Biochemist: The target is a HEPN domain-containing protein from Bacteroidota.

Target sequence: MKTETEIINLSDAKLRVAEFLLQNNFFDDAYYLGGYSFELCLKAKICKTLDIADFFDFDNTKNRRLPASRNKSKDNLYKSFKVHDYEQLLILSGLYTVFSEKISTDLEFEADWSVVSKWDESLRYSKGVNEMDVKSFMQSIKNIITWLKQYL

Starting minibinder: SKEERRKRRLLRKYMKPLKKYASVISNGINAYIDVVDSADDDDDDDDDDVEKEAEKLESIISFLMMMYLETLQEVEKLQ

Backbone model:
Amino acid sequence: MKTETEIINLSDAKLRVAEFLLQNNFFDDAYYLGGYSFELCLKAKICKTLDIADFFDFDNTKNRRLPASRNKSKDNLYKSFKVHDYEQLLILSGLYTVFSEKISTDLEFEADWSVVSKWDESLRYSKGVNEMDVKSFMQSIKNIITWLKQYL
Amino acid sequence: SKEERRKRRLLRKYMKPLKKYASVISNGINAYIDVVDSADDDDDDDDDDVEKEAEKLESIISFLMMMYLETLQEVEKLQ
């Protein structure tokens, strides 16, 4: 996964797979992949904001010609961006203020966020989310991704 | 008071991004210093790579500092 465009394409693919899984009653897997699709969109926005297309290609961030100490400090900086929390990603993407304004002025968007914000990467070991909750989550995640794509 | 509770809630809302920006700025500055200090090793083949990496780090730090200041401006509106 190397560039903003490739990250966006991966996000779209994960959302399509998540919807397929939902239709086939794999609710836990649909829930996880749906949430991951939004995380990928936020990471694509970070790449765009920083104007570094391959920012998240950490396997290629090490320059073998550079001293190990320089790579360690660079690794610490990039680790600051290797997060799964949506709010931290919104902060790092530069969208936090406009997101906060959208929440405060759009009741439907606020409701969508209340559903989506409970997602956590650790929930890939989920305890059996029910069908109606996953359907609600999938609709809300799609609404928020649609909003986010205006800034890509 | 009601107004004091509203201001406190908004302040806590903005403290999270301020803390995150400050932390990542610190990491960026450390990376920048390490990149600049490594140029003293007099490795001629690395000069262009060092300059490009330093410019990239400066750009990342500048973005984070701009966001930090914009967030502070939101907090100052609560005063």

Structural biologist: All structures and binding changes here are computed predictions, unconfirmed by measurement.

Biochemist: The first round gives the binder glutamate in place of Gly28, methionine in place of Ala31 and lysine in place of Ile60. The originals respectively graze target Leu77, rest on Ser73 and pack against Ile52. In which direction does this push binding?

Structural biologist: Sharply downward, in the prediction. No reliable bound arrangement emerges, so the starting design remains the current lead. New charges beside hydrophobic target residues may be responsible.

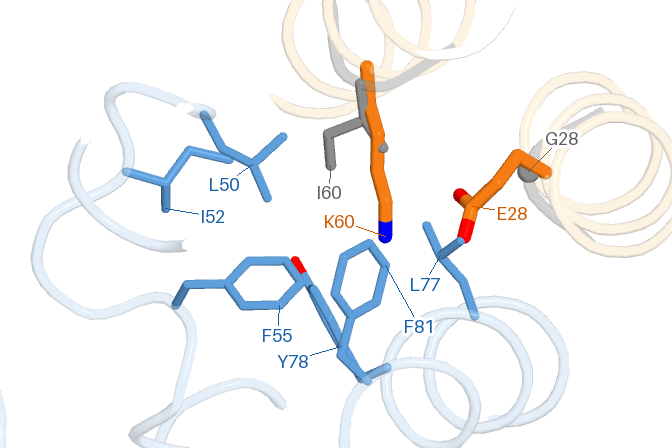
Lysine in place of Ile60 and glutamate in place of Gly28 are overlaid on the earlier pose, with old side chains gray, new ones orange and target residues, including Ile52 and Leu77, blue. Only one of the repeated predictions is pictured each time, with dashes for its possible hydrogen bonds; only those that persist from model to model count as bonds in the text.

Biochemist: Binder Lys20, on the first helix, hydrogen-bonds to target Gln88 and the Ser80 backbone, and lies against Ile91 and Leu92. With leucine in its place, is binding tighter?

Structural biologist: Yes, it is predicted to be tighter, and this becomes the current lead. Leucine gives up those hydrogen bonds and nestles against target Gln88, Ile91 and Leu92. This largely greasy patch probably prefers a branched hydrocarbon to a charge that is costly to bury.

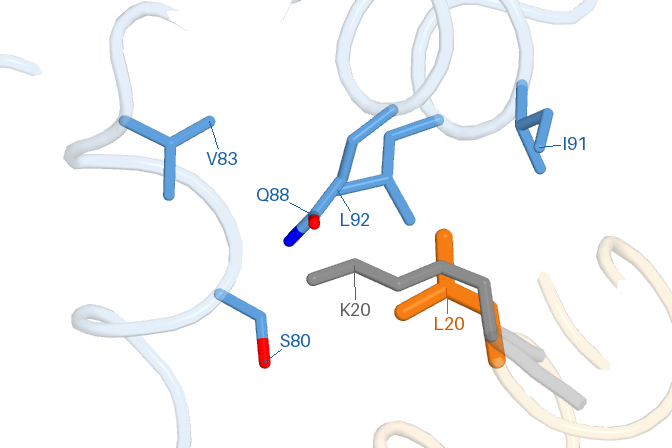
Leucine in place of Lys20 is shown with target Gln88, Ile91 and Leu92.

Biochemist: Suppose the binder has phenylalanine in place of Lys16, which salt-bridges target Glu87 and touches Ile91, and tyrosine in place of Leu20 on that same patch. What happens?

Structural biologist: Predicted binding weakens greatly. Both rings keep the neighboring contacts, and tyrosine hydrogen-bonds to the target's Ser80 backbone, but the salt bridge disappears. That loss or the added bulk could be the cost.

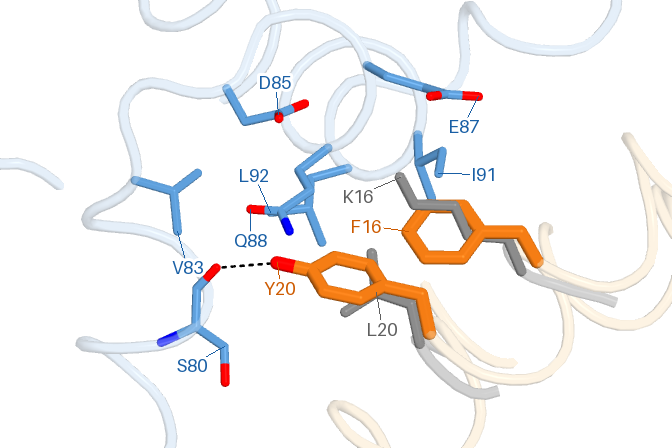
Tyrosine in place of Leu20 and phenylalanine in place of Lys16 appear with target Glu87, Ile91 and Leu92.

Biochemist: Next come isoleucine in place of binder Ser38, which skims target Leu66 and Arg70, and tyrosines in place of binder Glu53 and Phe63. The glutamate pairs with target Lys74, and the phenylalanine meets Thr49, Leu50, Leu92 and Gly94. Would binding remain the same?

Structural biologist: No, it is expected to decrease. Isoleucine reaches target Leu66 and Pro67, and binder Tyr63 hydrogen-bonds to the target backbone. Binder Tyr53 still touches target Lys74 but cannot pair with its charge, which may outweigh those gains.

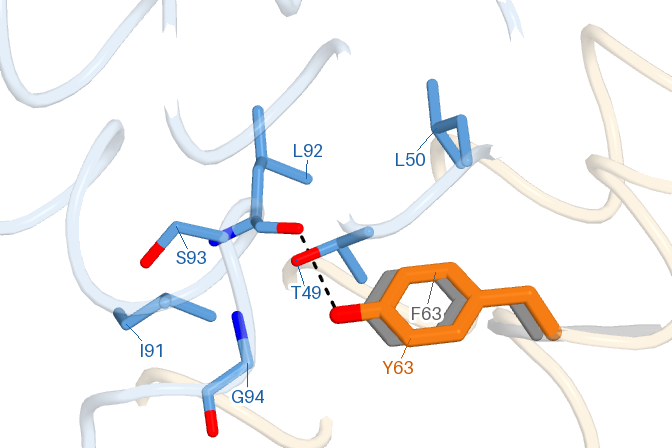
Tyrosine in place of Phe63 is shown with target Thr49, Leu50, Leu92 and Gly94.

Biochemist: Binder Val24 sits against target Ser80 and Phe81. Which way does alanine in its place push binding?

Structural biologist: Downward, by the prediction. Alanine loses both contacts and only brushes target Leu77. Since this replacement comes alone, it suggests that valine's extra carbons fill useful space.

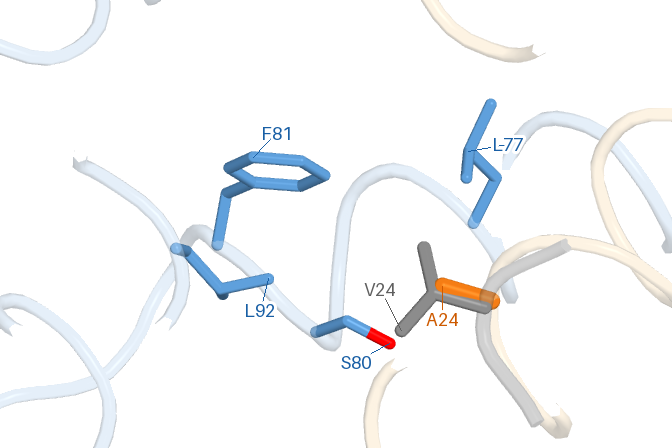
Alanine in place of Val24 appears with target Leu77, Ser80 and Phe81.

Biochemist: On the second helix, binder Ile60 contacts target Leu50, Ile52, Phe55 and Leu77. Does arginine in its place give tighter binding?

Structural biologist: No, modelled binding is far weaker, with no dependable pose. Those hydrophobic neighbors probably cannot compensate a charge for losing its surrounding water, which also fits the earlier lysine variant.

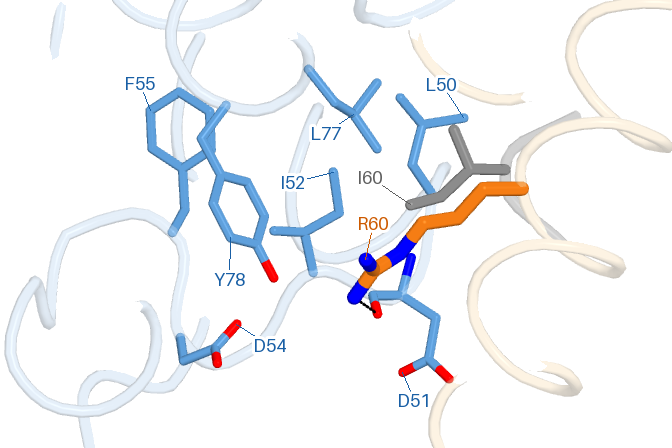
Arginine in place of Ile60 is shown with target Leu50, Ile52, Phe55 and Leu77.

Biochemist: Suppose lysines go in place of binder Asn27, which touches target Asn76 and Leu77, and binder Phe63, which covers target Thr49, Leu50, Leu92 and Gly94. What happens?

Structural biologist: Predicted binding improves, and both join the current lead. Binder Lys27 keeps its neighbors and adds a hydrogen bond to target Ser80, while binder Lys63 retains only target Leu50. The new bond may help, but the two replacements cannot be judged separately.

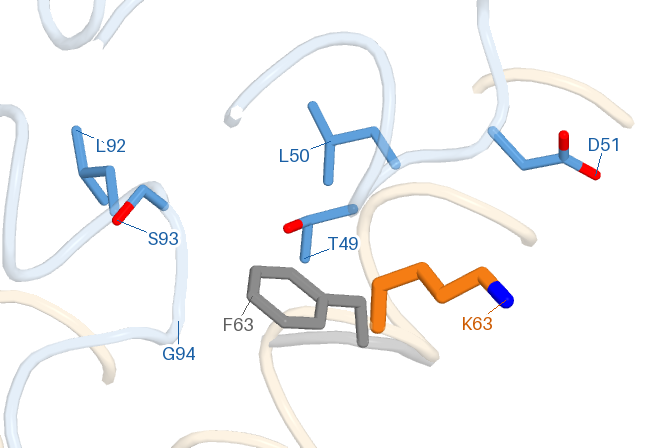
Lysine in place of Phe63 appears with target Thr49, Leu50 and Asp51.

Biochemist: Binder Gly28 grazes target Leu77, and binder Ser38 rests on target Arg70. With aspartate in place of the glycine and alanine in place of the serine, would binding stay the same?

Structural biologist: No, it is computed to fall steeply, leaving no trustworthy pose. As with the earlier glutamate, an acid at binder position 28 may crowd target Leu77, though neither round tests that alone.

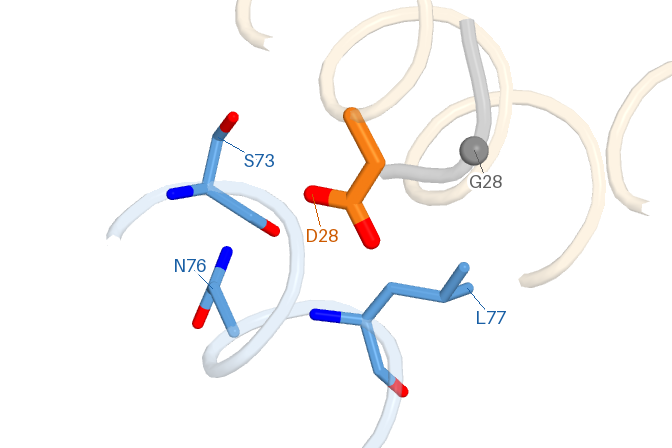
Aspartate in place of Gly28 is overlaid on the earlier pose with target Ser73, Asn76 and Leu77.

Biochemist: Now the binder takes threonine in place of Tyr14 and leucines in place of Ala31 and Ile60. The originals touch target Tyr96, Ser73 with Lys74, and Ile52 with Phe55, respectively. Which way does binding move?

Structural biologist: Downward, as modelled. The leucines keep those contacts, but threonine finds no stable partner, and binder Glu53 loses its salt bridge to target Lys74. Either loss might matter.

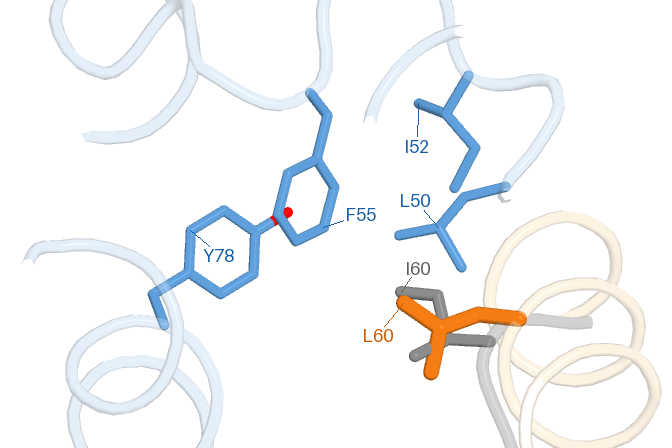
Leucine in place of Ile60 is shown with target Leu50, Ile52 and Phe55.

Biochemist: Consider aspartates in place of binder Val50, which skims target Leu66 and Arg70, and binder Lys56, which leans on target Ile52. Is binding tighter?

Structural biologist: No, it is predicted to be about as tight, so neither is kept. Binder Asp50 pairs with target Arg70, while binder Asp56 sits near the target's negative Asp54. Attraction and repulsion may cancel.

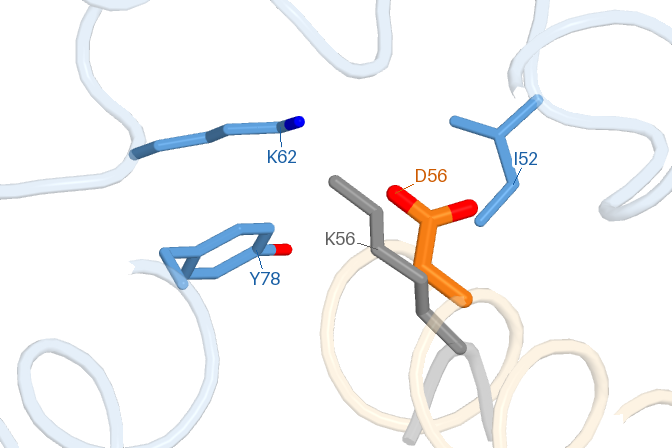
Aspartate in place of Lys56 appears with target Ile52, Lys62 and Tyr78.

Biochemist: Suppose the binder gets isoleucine in place of Lys13, glutamine in place of Pro17 and leucine in place of Asp49. On the target, the lysine brushes Tyr96 and Ser100, the proline meets Ile91 and Tyr96, and the aspartate salt-bridges Arg65. What follows?

Structural biologist: Binding is expected to improve, and all three enter the current lead. Isoleucine settles against target Tyr96 and Ser100. Glutamine keeps proline's contacts and hydrogen-bonds to the side chain and backbone of target Thr97, while leucine forfeits the salt bridge. Removing proline may also steady the helix, but no replacement earns the credit alone.

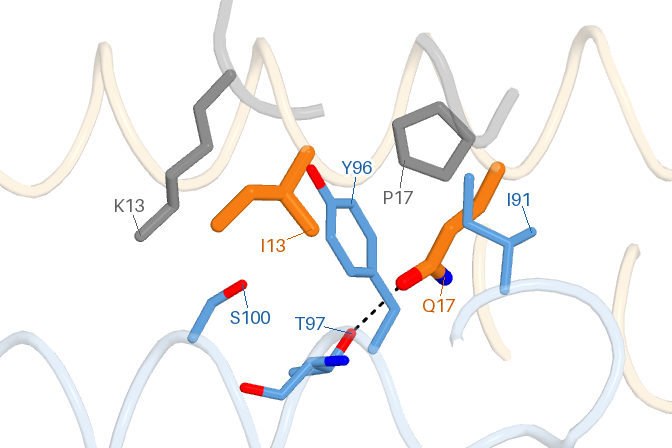
Glutamine in place of Pro17 and isoleucine in place of Lys13 appear with target Ile91, Tyr96, Thr97 and Ser100.

Biochemist: Next the binder has alanine in place of Leu20, phenylalanine in place of Lys27 and glutamate in place of Lys63. The originals contact the target's Ile91 patch, its Asn76, Leu77 and Ser80, and its Leu50, respectively. Would binding hold steady?

Structural biologist: No, computed binding decreases. Alanine loses target Gln88 and Leu92, phenylalanine loses the Ser80 hydrogen bond, and glutamate touches Thr49 and Leu50. An underfilled patch and the missing bond are plausible causes.

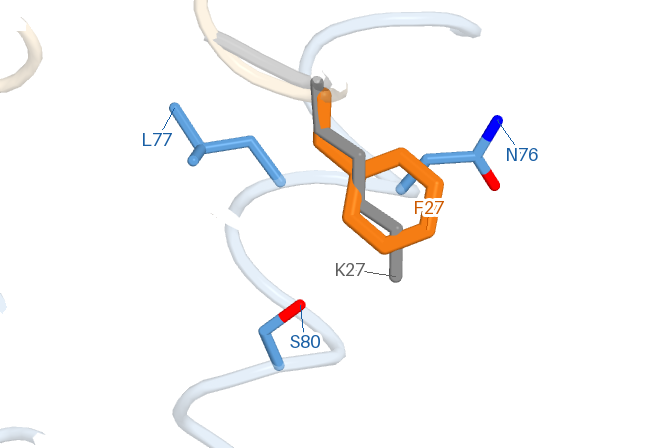
Phenylalanine in place of Lys27 is shown with target Asn76, Leu77 and Ser80.

Biochemist: Binder Arg9 hardly reaches target Glu101 and Ser104, while binder Ile13 lies on target Tyr96 and Ser100. Where does lysine in place of each push binding?

Structural biologist: Essentially nowhere, in the prediction, and the current lead stands. Binder Lys9 has no lasting contact, but binder Lys13 still meets target Tyr96, its hydrocarbon stem perhaps standing in for isoleucine.

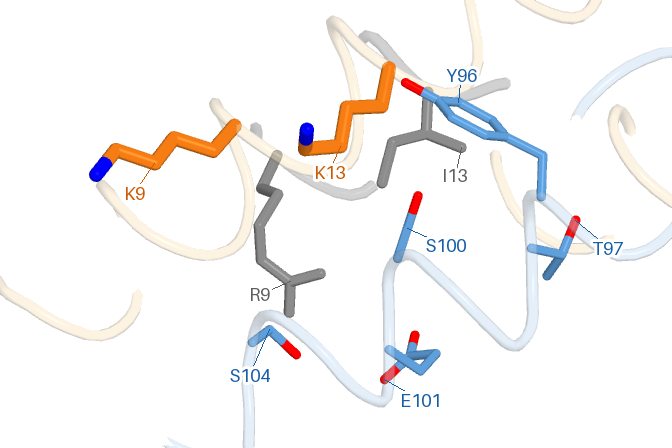
Lysines in place of Ile13 and Arg9 appear with target Tyr96, Ser100, Glu101 and Ser104.

Biochemist: Take alanine in place of binder Lys16, the partner of target Glu87, and tyrosine in place of binder Leu20, against target Gln88, Ile91 and Leu92. Does this bind more tightly?

Structural biologist: No, less tightly, as predicted. Tyrosine keeps leucine's neighbors, but the salt bridge goes, as do the hydrogen bonds from binder Gln17 to target Thr97. Both rounds with this tyrosine also remove the lysine, so the blame stays unresolved.

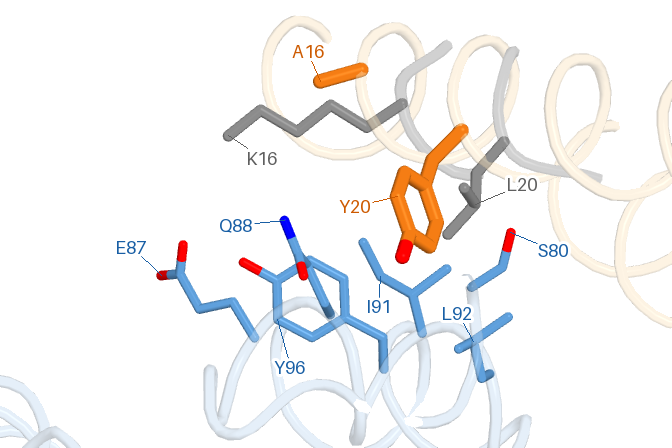
Tyrosine in place of Leu20 and alanine in place of Lys16 appear with target Glu87, Gln88 and Ile91.

Biochemist: Suppose the binder carries histidine in place of Ile13, serine in place of Val24 and tryptophan in place of Ser38. The old side chains meet target Tyr96 with Ser100, Ser80 with Phe81, and Arg70, respectively. What happens?

Structural biologist: Modelled binding weakens greatly. Tryptophan spreads across target Leu66, Pro67 and Arg70, and histidine hydrogen-bonds to Tyr96. However, histidine loses target Ser100, serine loses Ser80, and the bonds to Thr97 vanish. Trading hydrophobic side chains for polar ones may cost more than tryptophan returns.

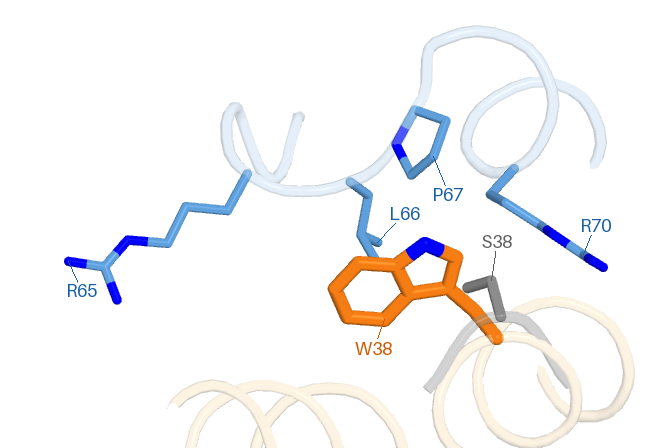
Tryptophan in place of Ser38 is shown with target Leu66, Pro67 and Arg70.

Biochemist: Binder Arg9 grazes target Glu101 and Ser104, and binder Asn30 grazes target Ser73. With tyrosine in place of the arginine and threonine in place of the asparagine, would binding remain the same?

Structural biologist: Yes, it is predicted to be roughly the same, and neither is kept. Tyrosine lies against target Ser100 and Ser104, while threonine stays marginal. These positions probably lie at the rim, where contact buys little.

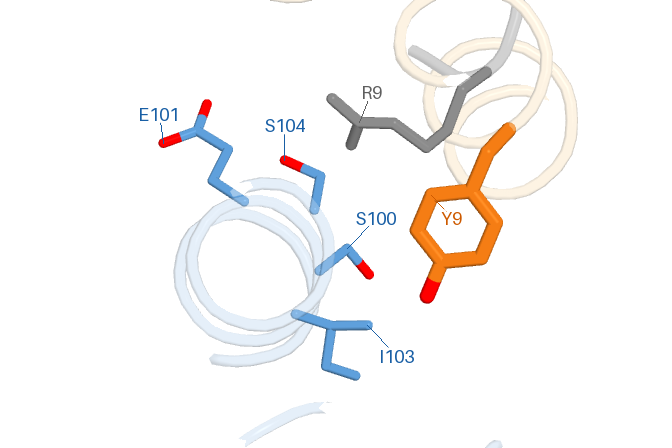
Tyrosine in place of Arg9 appears with target Ser100, Glu101 and Ser104.

Biochemist: Now the binder has leucine in place of Ser38 and glutamates in place of Lys56 and Gln73. The serine touches target Arg70, the lysine target Ile52, and the glutamine nothing consistently. Which way does binding go?

Structural biologist: Computed binding stays about level, leaving the current lead unchanged. Leucine makes only glancing contact, and binder Glu73 has no steady partner. Binder Glu56 salt-bridges target Arg65 and hydrogen-bonds to Tyr78, but repulsion from target Asp54 may offset that.

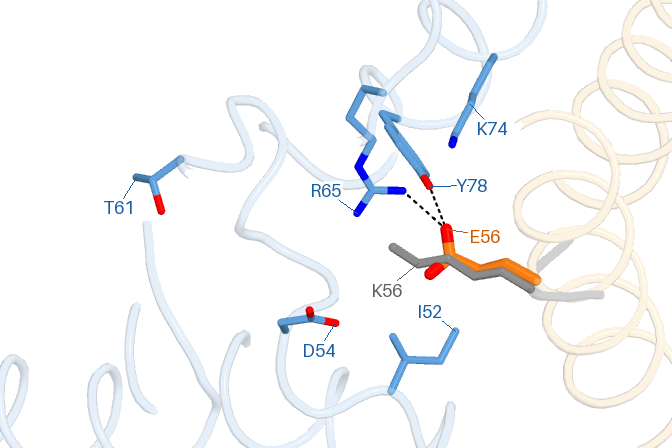
Glutamate in place of Lys56 is shown with target Asp54, Arg65 and Tyr78.

Biochemist: What about histidine in place of binder Leu20, on target Gln88, Ile91 and Leu92, with isoleucine in place of binder Met67, on target Thr49? Is binding tighter?

Structural biologist: No, it is expected to be weaker. Histidine keeps the same neighbors, isoleucine meets target Gly94 instead, and the hydrogen bonds to target Thr97 disappear. A polar ring may suit the patch less than leucine, though the other replacement could contribute.

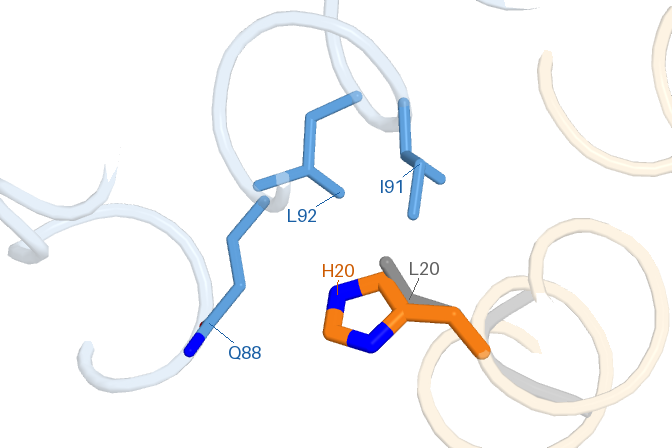
Histidine in place of Leu20 appears with target Gln88, Ile91 and Leu92.

Biochemist: Which design comes out best overall?

Structural biologist: The one carrying Ile13, Gln17, Leu20, Lys27, Leu49 and Lys63. It is predicted to bind far better than the start, with a confidently modelled interface.

Its sequence: SKEERRKRRLLRIYMKQLKLYASVISKGINAYIDVVDSADDDDDDDDDLVEKEAEKLESIISKLMMMYLETLQEVEKLQ

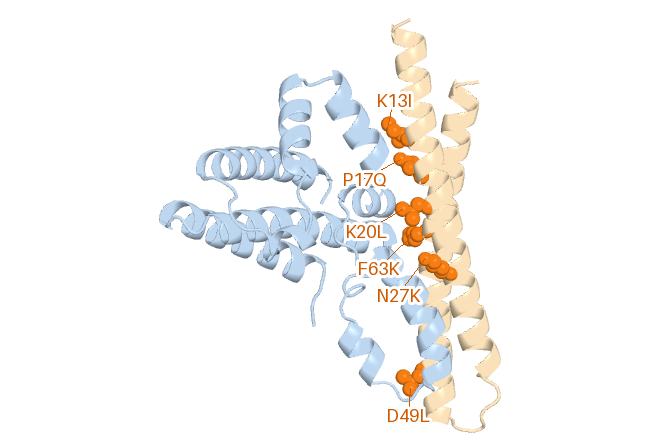
The whole final complex shows the target in pale blue and the binder in pale orange, with side chains that differ from the start as orange spheres.

Biochemist: So what does this target want from a binder?

Structural biologist: The predictions favor medium-sized, branched hydrophobic side chains at the center. Binder Leu20 covers target Ile91 and Leu92, binder Val24 meets target Ser80 and Phe81, and binder Ile60 sits on target Ile52 and Phe55. Each is supported by a replacement made alone.

Around them, on evidence from combined replacements, the predictions favor long polar side chains. Binder Lys16 and Glu53 pair with target Glu87 and Lys74, and binder Gln17 and Lys27 hydrogen-bond to target Thr97 and Ser80. Binder positions 9, 30 and 56 appear more forgiving.

They disfavor a positive charge at binder position 60 and a smaller side chain at 24, and less certainly an acid at 28 or a ring or alanine at 20. Extra contacts at the rim bring little predicted gain, so the favored design keeps its hydrophobic center filled and its polar partners matched.